How do you grip a helical surface that mixes acids, bases and alanines? The charged side chains offer salt bridges, but they are flexible and well solvated, so a partner has to compete with water for them. The alanines offer little to hold, although they leave the nearby backbone within reach. That is the problem posed by this site on a DUF721 domain-containing protein from Planctomycetota, and our binder is a nanobody.

The target sequence: MNRPSDPPKPRVQSIGSLVGQLISRRGYAQIAATDRFHEAIAAAVGKDLAAEVTVGKLNRGVLKVFAKDSVTIQELTFQKRSIIKQIGKQVPDAKISDIRFAVLTRS

The starting nanobody: QVQLVESGGGLVQPGGRLRLSCAASGFTDDDYYMQWYRQSPGTERELVAAISASGRFTDYGDSVKGRFTISRDNAKTTVYLEMNSLKPEDTATYYCSADHRGDEYWGRGTQVTVSS

Residues are numbered sequentially along each chain, not by an antibody scheme. Every structure and outcome here is computed, and none is measured. Each mutant is built on the best design so far and compared with it.

Is D31A/H100Y predicted to be a better binder than the starting design? In CDR1, D31 lies against the target's K47, forming a salt bridge and a hydrogen bond to its backbone. H100, in CDR3, only grazes the target's A43. No, it is predicted to be far worse, with no reliable bound structure. Lost charge pairing or the bulk of tyrosine could be responsible, and this mutant cannot separate them.

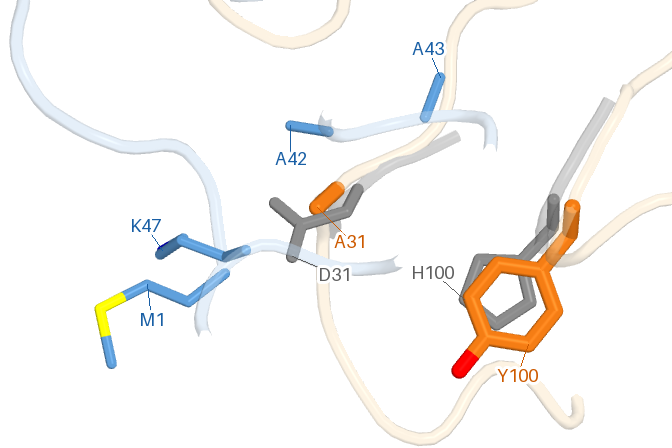
D31A/H100Y near the target's A42, A43 and K47, with old side chains in gray, new ones in orange and target residues in blue. The close-ups each come from a single predicted structure, whose polar contacts are dashed; the text counts only contacts that most of the models share.

Does R101N improve predicted binding? R101, in CDR3, makes a backbone-to-backbone hydrogen bond with the target's A43. No, predicted binding declines sharply, and the nanobody finds no convincing placement. Asparagine has the same backbone groups, so the arginine's length or charge probably matters in a way that this bond does not reveal.

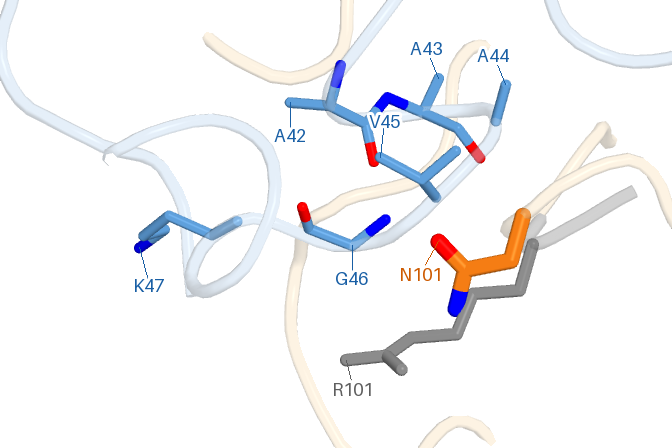
R101N beside the target's stretch from A42 to K47.

Better, worse or a tie: where does S52N/D99N land? S52, in CDR2, hydrogen-bonds to the target's E39. D99, in CDR3, rests on the target's Q86 and K89 and forms a salt bridge with the lysine. It is predicted to be much worse, and the complex cannot be modelled with confidence. One mutation adds bulk and the other removes a charge, but their effects are entangled.

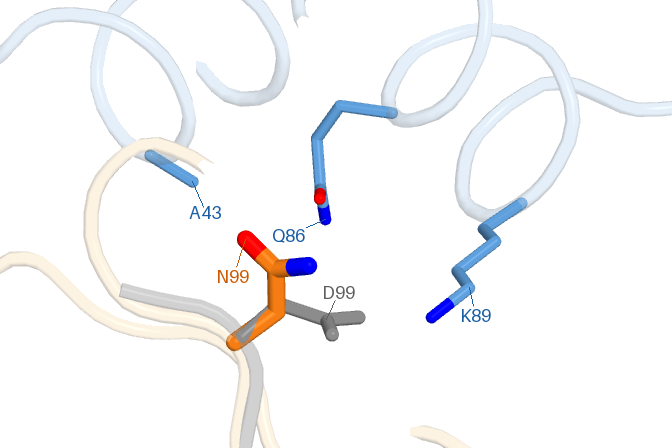
D99N with the target's A43, Q86 and K89.

Can we make S52A/D99S without losing predicted binding? The same contacts are at stake, S52 with the target's E39 and D99 with its Q86 and K89. Yes, binding is expected to improve, and this becomes the best design so far. S99 hydrogen-bonds to K89, A52 lightly brushes the target's E39 and Q90, and the binder's S54 loses its backbone bond to E39. Small side chains may let the surfaces settle together, though neither mutation can claim the gain alone.

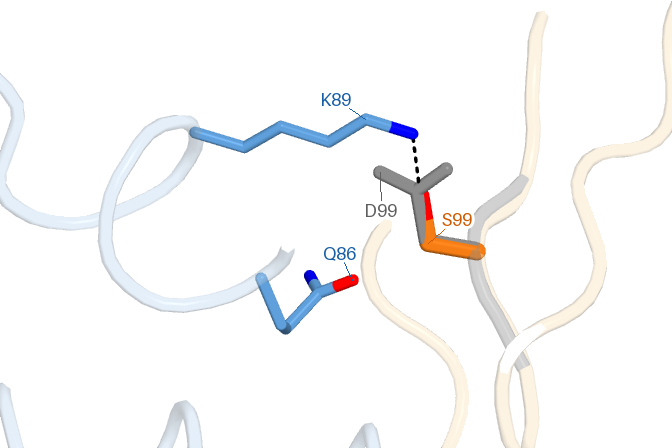
D99S with the target's Q86 and K89.

Does D31S/S54E undermine what the best design so far does well? D31 touches the target's K47 and bonds to its backbone, while S54, in CDR2, hydrogen-bonds to the target's E39. Yes, in the prediction it does so badly, leaving no credible bound arrangement. A glutamate facing E39 would be expected to repel it, although D31S may contribute too.

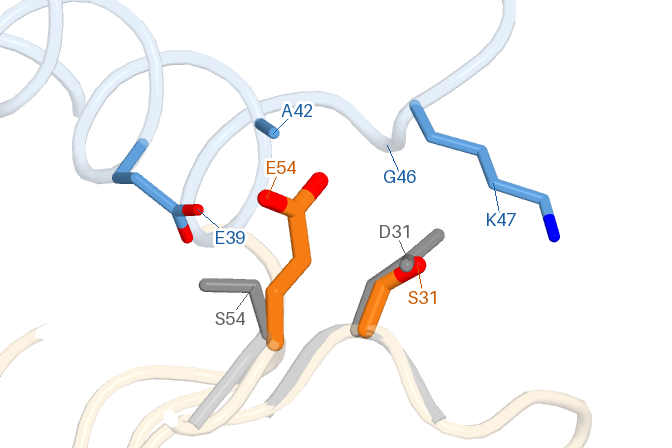
D31S/S54E with the target's E39, A42, G46 and K47.

Is R101K harmful or helpful to the modelled complex? Besides its backbone bond to the target's A43, R101 now lies across the target's V45 and G46. It is predicted to be harmful, so arginine stays. Lysine keeps the A43 bond and the G46 contact but loses V45, and the binder's S54 regains its backbone bond to the target's E39. The broad guanidinium group may cover this patch better in this version of the complex.

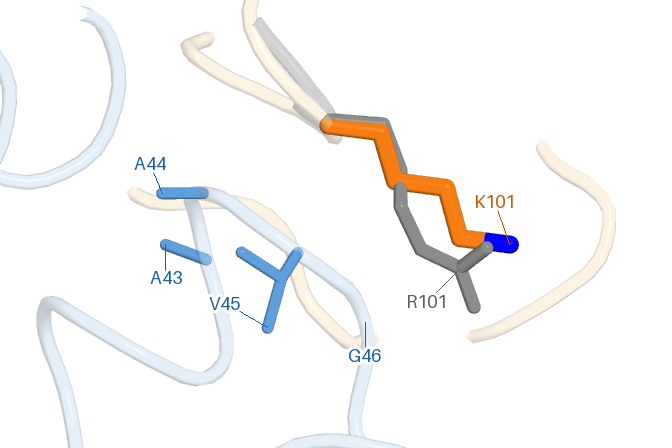
R101K beside the target's A43, A44, V45 and G46.

Is D31A on its own predicted to give the better binder? D31 still sits against the target's K47 and hydrogen-bonds to its backbone. Yes, it is predicted to be better, and we carry it forward. A31 nestles against the target's A42 and K47, while the binder's D29 takes over the bond to the K47 backbone. The binder's A53 also gains a backbone bond to the target's E39. A methyl group seems to suit the nonpolar A42 better than a carboxylate does. That casts suspicion on H100Y in the first mutant, although the background has since changed.

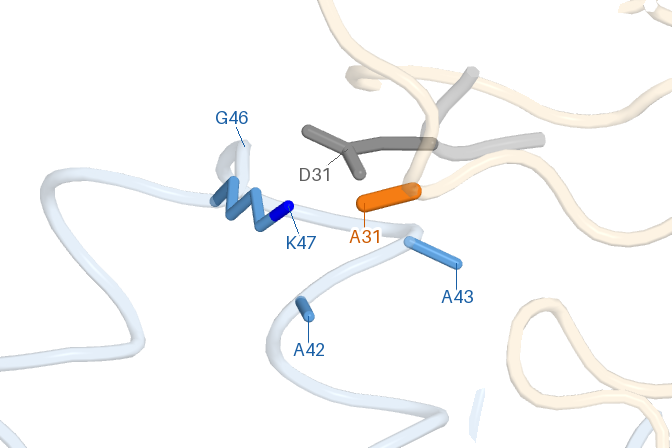
D31A with the target's A42, A43, G46 and K47.

Does A53I bring an improvement in predicted binding? A53, in CDR2, meets the target's E39 through a backbone hydrogen bond. No, predicted binding declines. Isoleucine reaches the target's A42, A43 and K47, but the E39 bond disappears, D29 lets go of K47 and A31 leaves A42. The binder's K76 also ends up near the like-charged K47. The branched side chain appears to win its contacts by displacing CDR1.

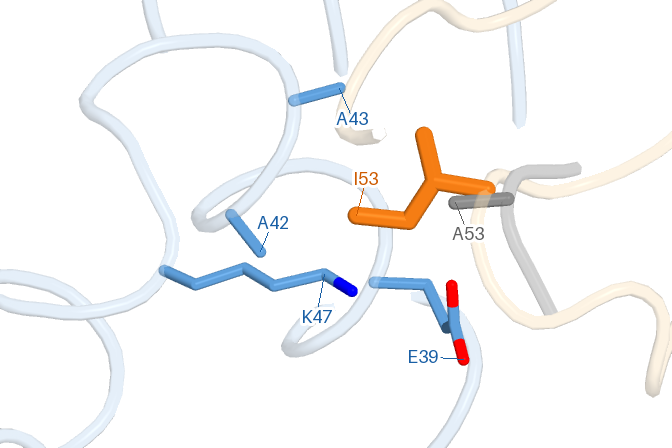
A53I with the target's E39, A42, A43 and K47.

Is R101K better, worse or a tie now that A31 is in place? Here R101 hydrogen-bonds to the backbones of the target's A43 and V45. The prediction is a tie, and arginine is retained. Lysine preserves the A43 bond and rests on the target's V45 and G46, while the binder's Y33 gains contact with the target's K89. Lysine covers V45 this time, which may be why it holds up. The same mutation can fare differently as its surroundings change.

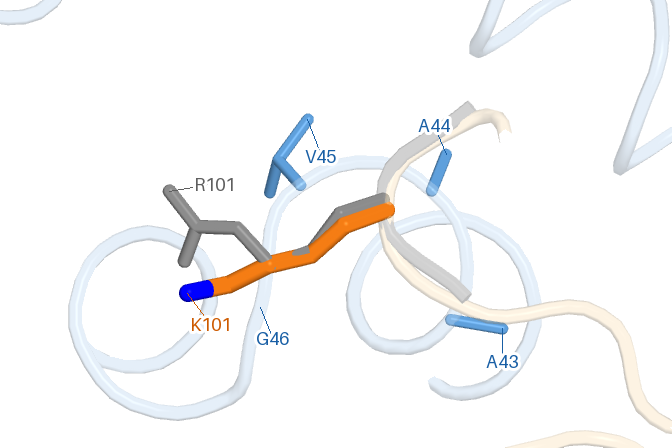
R101K with the target's stretch from A43 to G46.

Can A52N/S54A go in without a cost in predicted binding? A52 just skims the target's E39 and Q90, and S54 bonds to E39 through both backbone and side chain. No, binding likely drops steeply, and no dependable complex emerges. Alanine removes a hydroxyl that serves E39, and asparagine may crowd position 52. Both mutants carrying N52 have fared badly, but each has a second mutation.

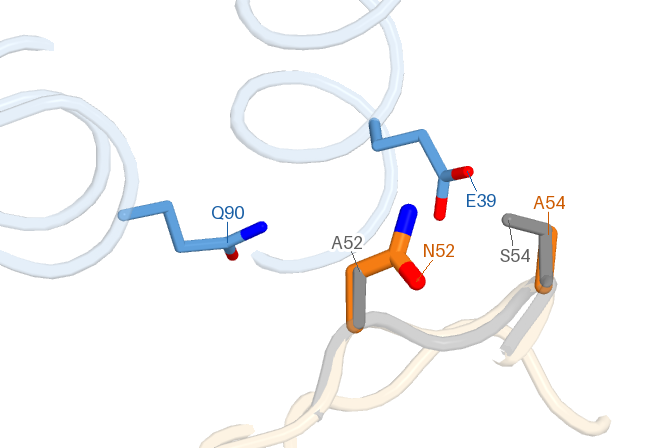
A52N/S54A with the target's E39 and Q90.

Does A53G undercut the predicted interface? A53 contributes a backbone hydrogen bond to the target's E39. No, it is predicted to build on it, and this is the new best design so far. Glycine keeps the bond, and the only contact change is that A31 no longer touches the target's K47, so the contacts do not explain the gain. Perhaps glycine lets the loop turn with less strain, or simply leaves more room where isoleucine left less.

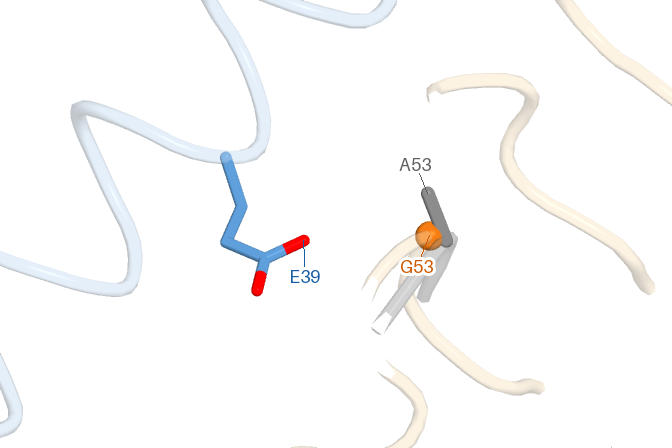
A53G next to the target's E39.

Does Y33H/F57H harm or help the complex? Y33, in CDR1, leans on the target's K89 and Q90, and F57, in CDR2, spreads over its D35, R36 and E39. It is predicted to do great harm, with no trustworthy docking. Aromatic rings can lie along the carbon stems of long polar side chains, and making both rings smaller and more polar may give up too much of that packing.

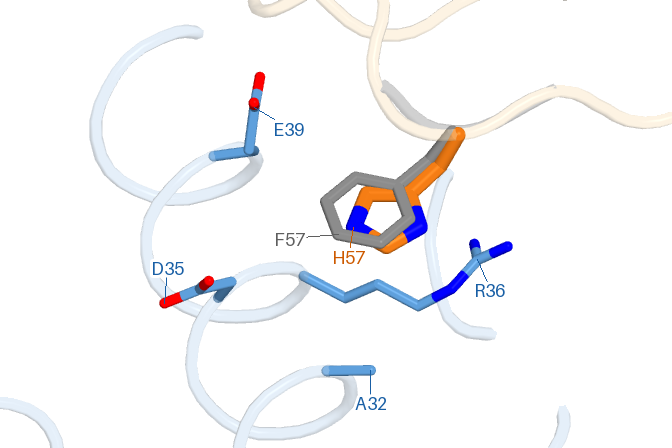
F57H with the target's A32, D35, R36 and E39.

Is D29W predicted to be the stronger binder? D29, in CDR1, presses against the target's K47 and hydrogen-bonds to its backbone. No, it is predicted to be far weaker, and its position on the target becomes uncertain. Tryptophan cannot stand in for a small carboxylate, and its indole may be too large for this spot.

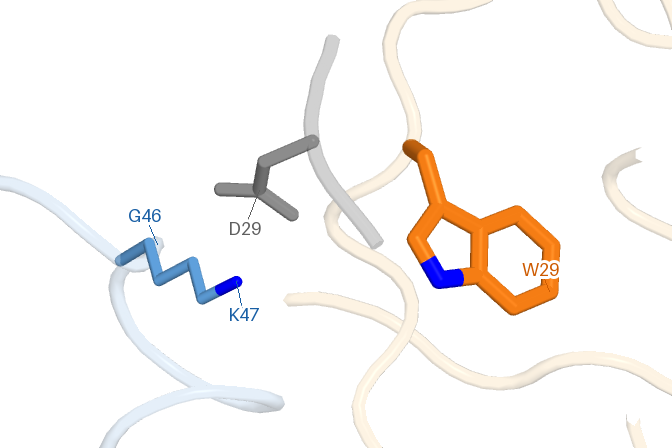
D29W beside the target's G46 and K47.

Does predicted binding improve with F57Y/S99P? F57 covers the target's D35, R36 and E39, and S99 hydrogen-bonds to its K89. No, predicted binding falls a long way. Y57 keeps the packing and adds a hydrogen bond to D35, but P99 touches the target's Q86 and loses the K89 bond. Elsewhere, D29 gains the target's G46 and the binder's R56 gains a salt bridge to E39, while A31 slips off A42, A52 off E39 and R56 loses its packing on D35. Proline, with no hydroxyl and a constrained backbone, is a plausible but unproven cause.

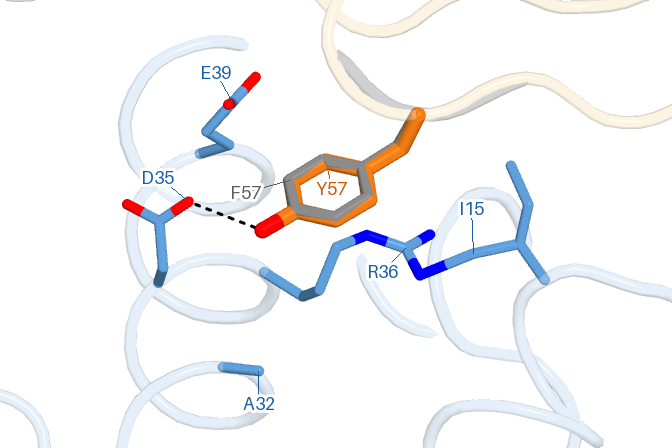
F57Y with the target's I15, A32, D35, R36 and E39.

Does F57H alone come out better, worse or tied? The phenylalanine again starts out across the target's D35, R36 and E39. It is a predicted tie, so F57 stays. Histidine covers the same residues and hydrogen-bonds to D35. R56 gains a salt bridge to E39 but stops packing on D35, and G53 loses its E39 bond, so the changes seem to cancel. This points to Y33H, alone or in combination, as the trouble in Y33H/F57H.

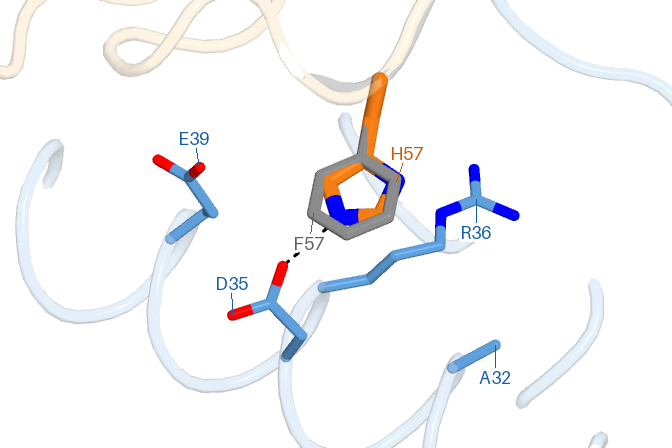
F57H alone, with the target's A32, D35, R36 and E39.

Can we introduce G53P/F57M and keep the predicted binding? G53 offers its backbone to the target's E39, and F57 lies over that residue and the target's D35 and R36. No, binding is expected to drop greatly, and no well-defined complex is found. Proline has no backbone NH to donate and stiffens the loop, while methionine gives up the flat ring. Either could account for the result.

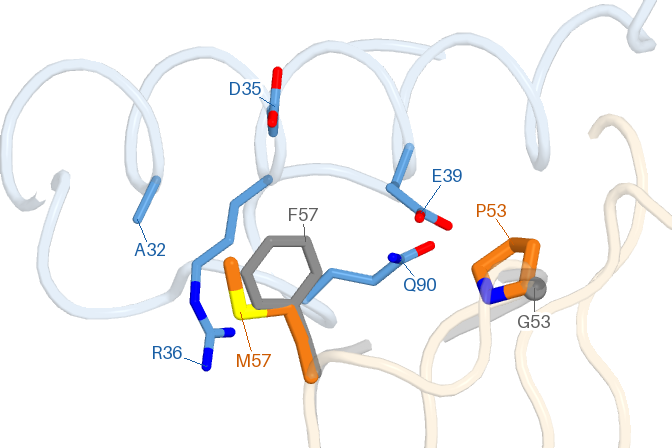
G53P/F57M with the target's A32, D35, R36, E39 and Q90.

Does D30G undermine the best design so far? D30, in CDR1, forms a salt bridge with the target's K47. Yes, it weakens predicted binding. Glycine makes no consistent contact with the target, so the lost charge pair is the simplest explanation, perhaps along with a looser loop.

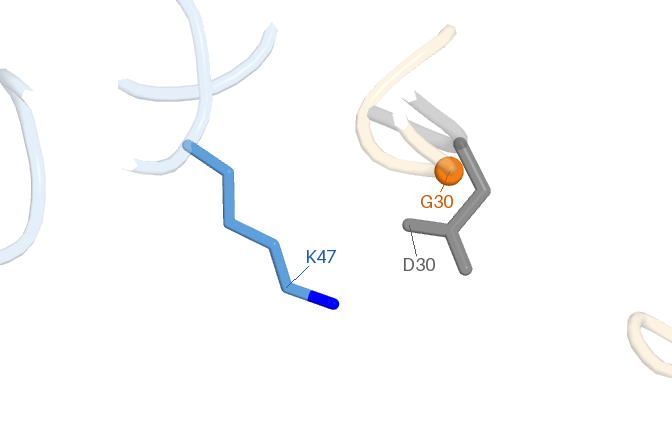
D30G near the target's K47.

Is A31L harmful or helpful? A31 rests against the target's A42. It is predicted to be very harmful. Leucine touches the target's A42, G46 and K47, but the nanobody shifts, and both D29 and D30 lose hold of K47. New contacts from Y33 to the target's K89 backbone and from R101 to its V45 do not compensate. There seems to be room for a methyl group here, while leucine pries the neighboring acids away.

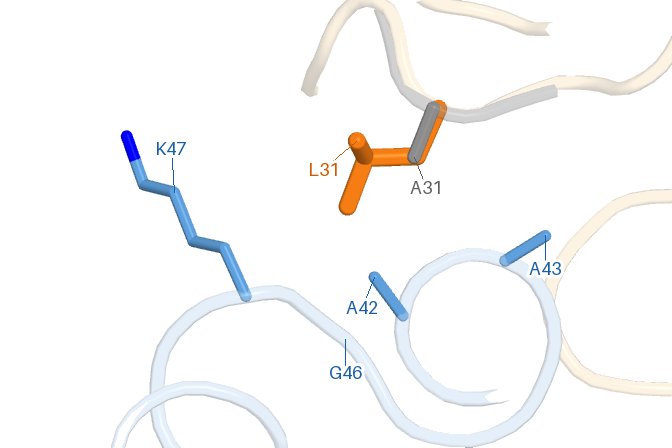
A31L with the target's A42, A43, G46 and K47.

Is S54N predicted to bind better? S54 hydrogen-bonds to the target's E39 with both its backbone and its hydroxyl. No, it is predicted to bind worse. Asparagine keeps both bonds and adds packing on E39, but G53 loses its own bond to that glutamate and R56 no longer packs on the target's D35. The longer side chain probably nudges the loop out of register.

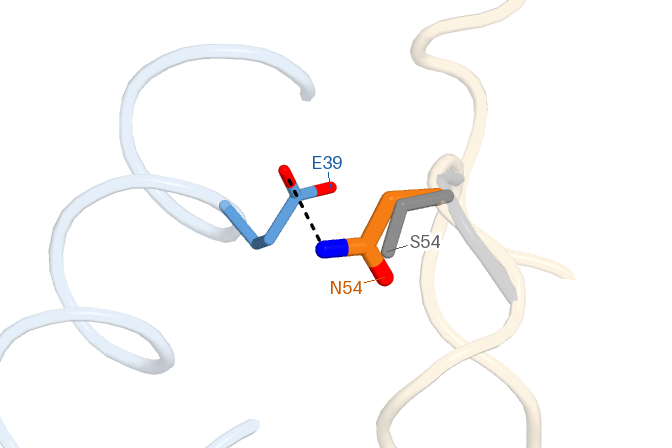
S54N next to the target's E39.

The best design overall carries D31A/S52A/A53G/D99S and is predicted to bind far better than the starting nanobody, with a confidently modelled interface.

Its sequence: QVQLVESGGGLVQPGGRLRLSCAASGFTDDAYYMQWYRQSPGTERELVAAIAGSGRFTDYGDSVKGRFTISRDNAKTTVYLEMNSLKPEDTATYYCSASHRGDEYWGRGTQVTVSS

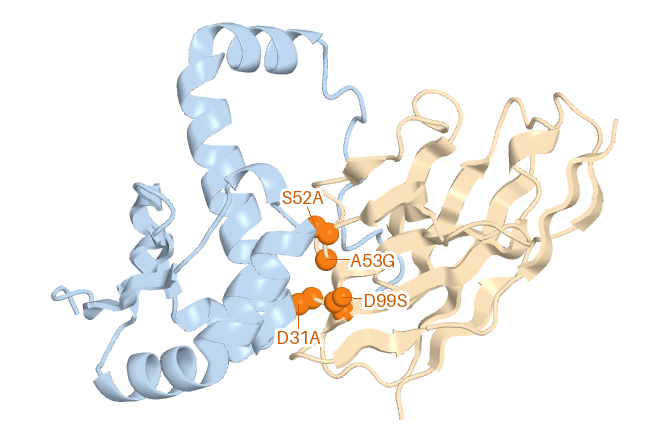
The whole final complex, with the target in pale blue, the nanobody in pale orange and the side chains that differ from the start as orange spheres.

So what does this target want? The predictions favor a compact CDR2 around the target's E39, with glycine at 53 and serine at 54 supplying hydrogen bonds. Alanine at 52 fits this picture, though its gain is shared with D99S. Position 57 takes a flat ring, phenylalanine or histidine, over the target's D35, R36 and E39. The binder's R56 and D59 form salt bridges with D35 and R36, respectively, but neither is tested by mutation.

In CDR1, the predictions favor aspartates at 29 and 30 for the target's K47, alanine at 31 against its A42, and keeping Y33 on its K89 and Q90. In CDR3, S99 and E104 meet K89 with a hydrogen bond and a salt bridge. Position 101, whose backbone bonds to the target's A43, favors a long basic side chain, with arginine more dependable than lysine.

The main thing to avoid is extra bulk at 29, 31, 53 and 54, along with removing the charge at 30. Asparagine at 52, histidine at 33, tyrosine at 100, an acid at 54 and proline at 53 or 99 are also suspect, though each appears only alongside another mutation. On this surface, the predictions favor small residues that let their neighbors keep their hydrogen bonds and salt bridges.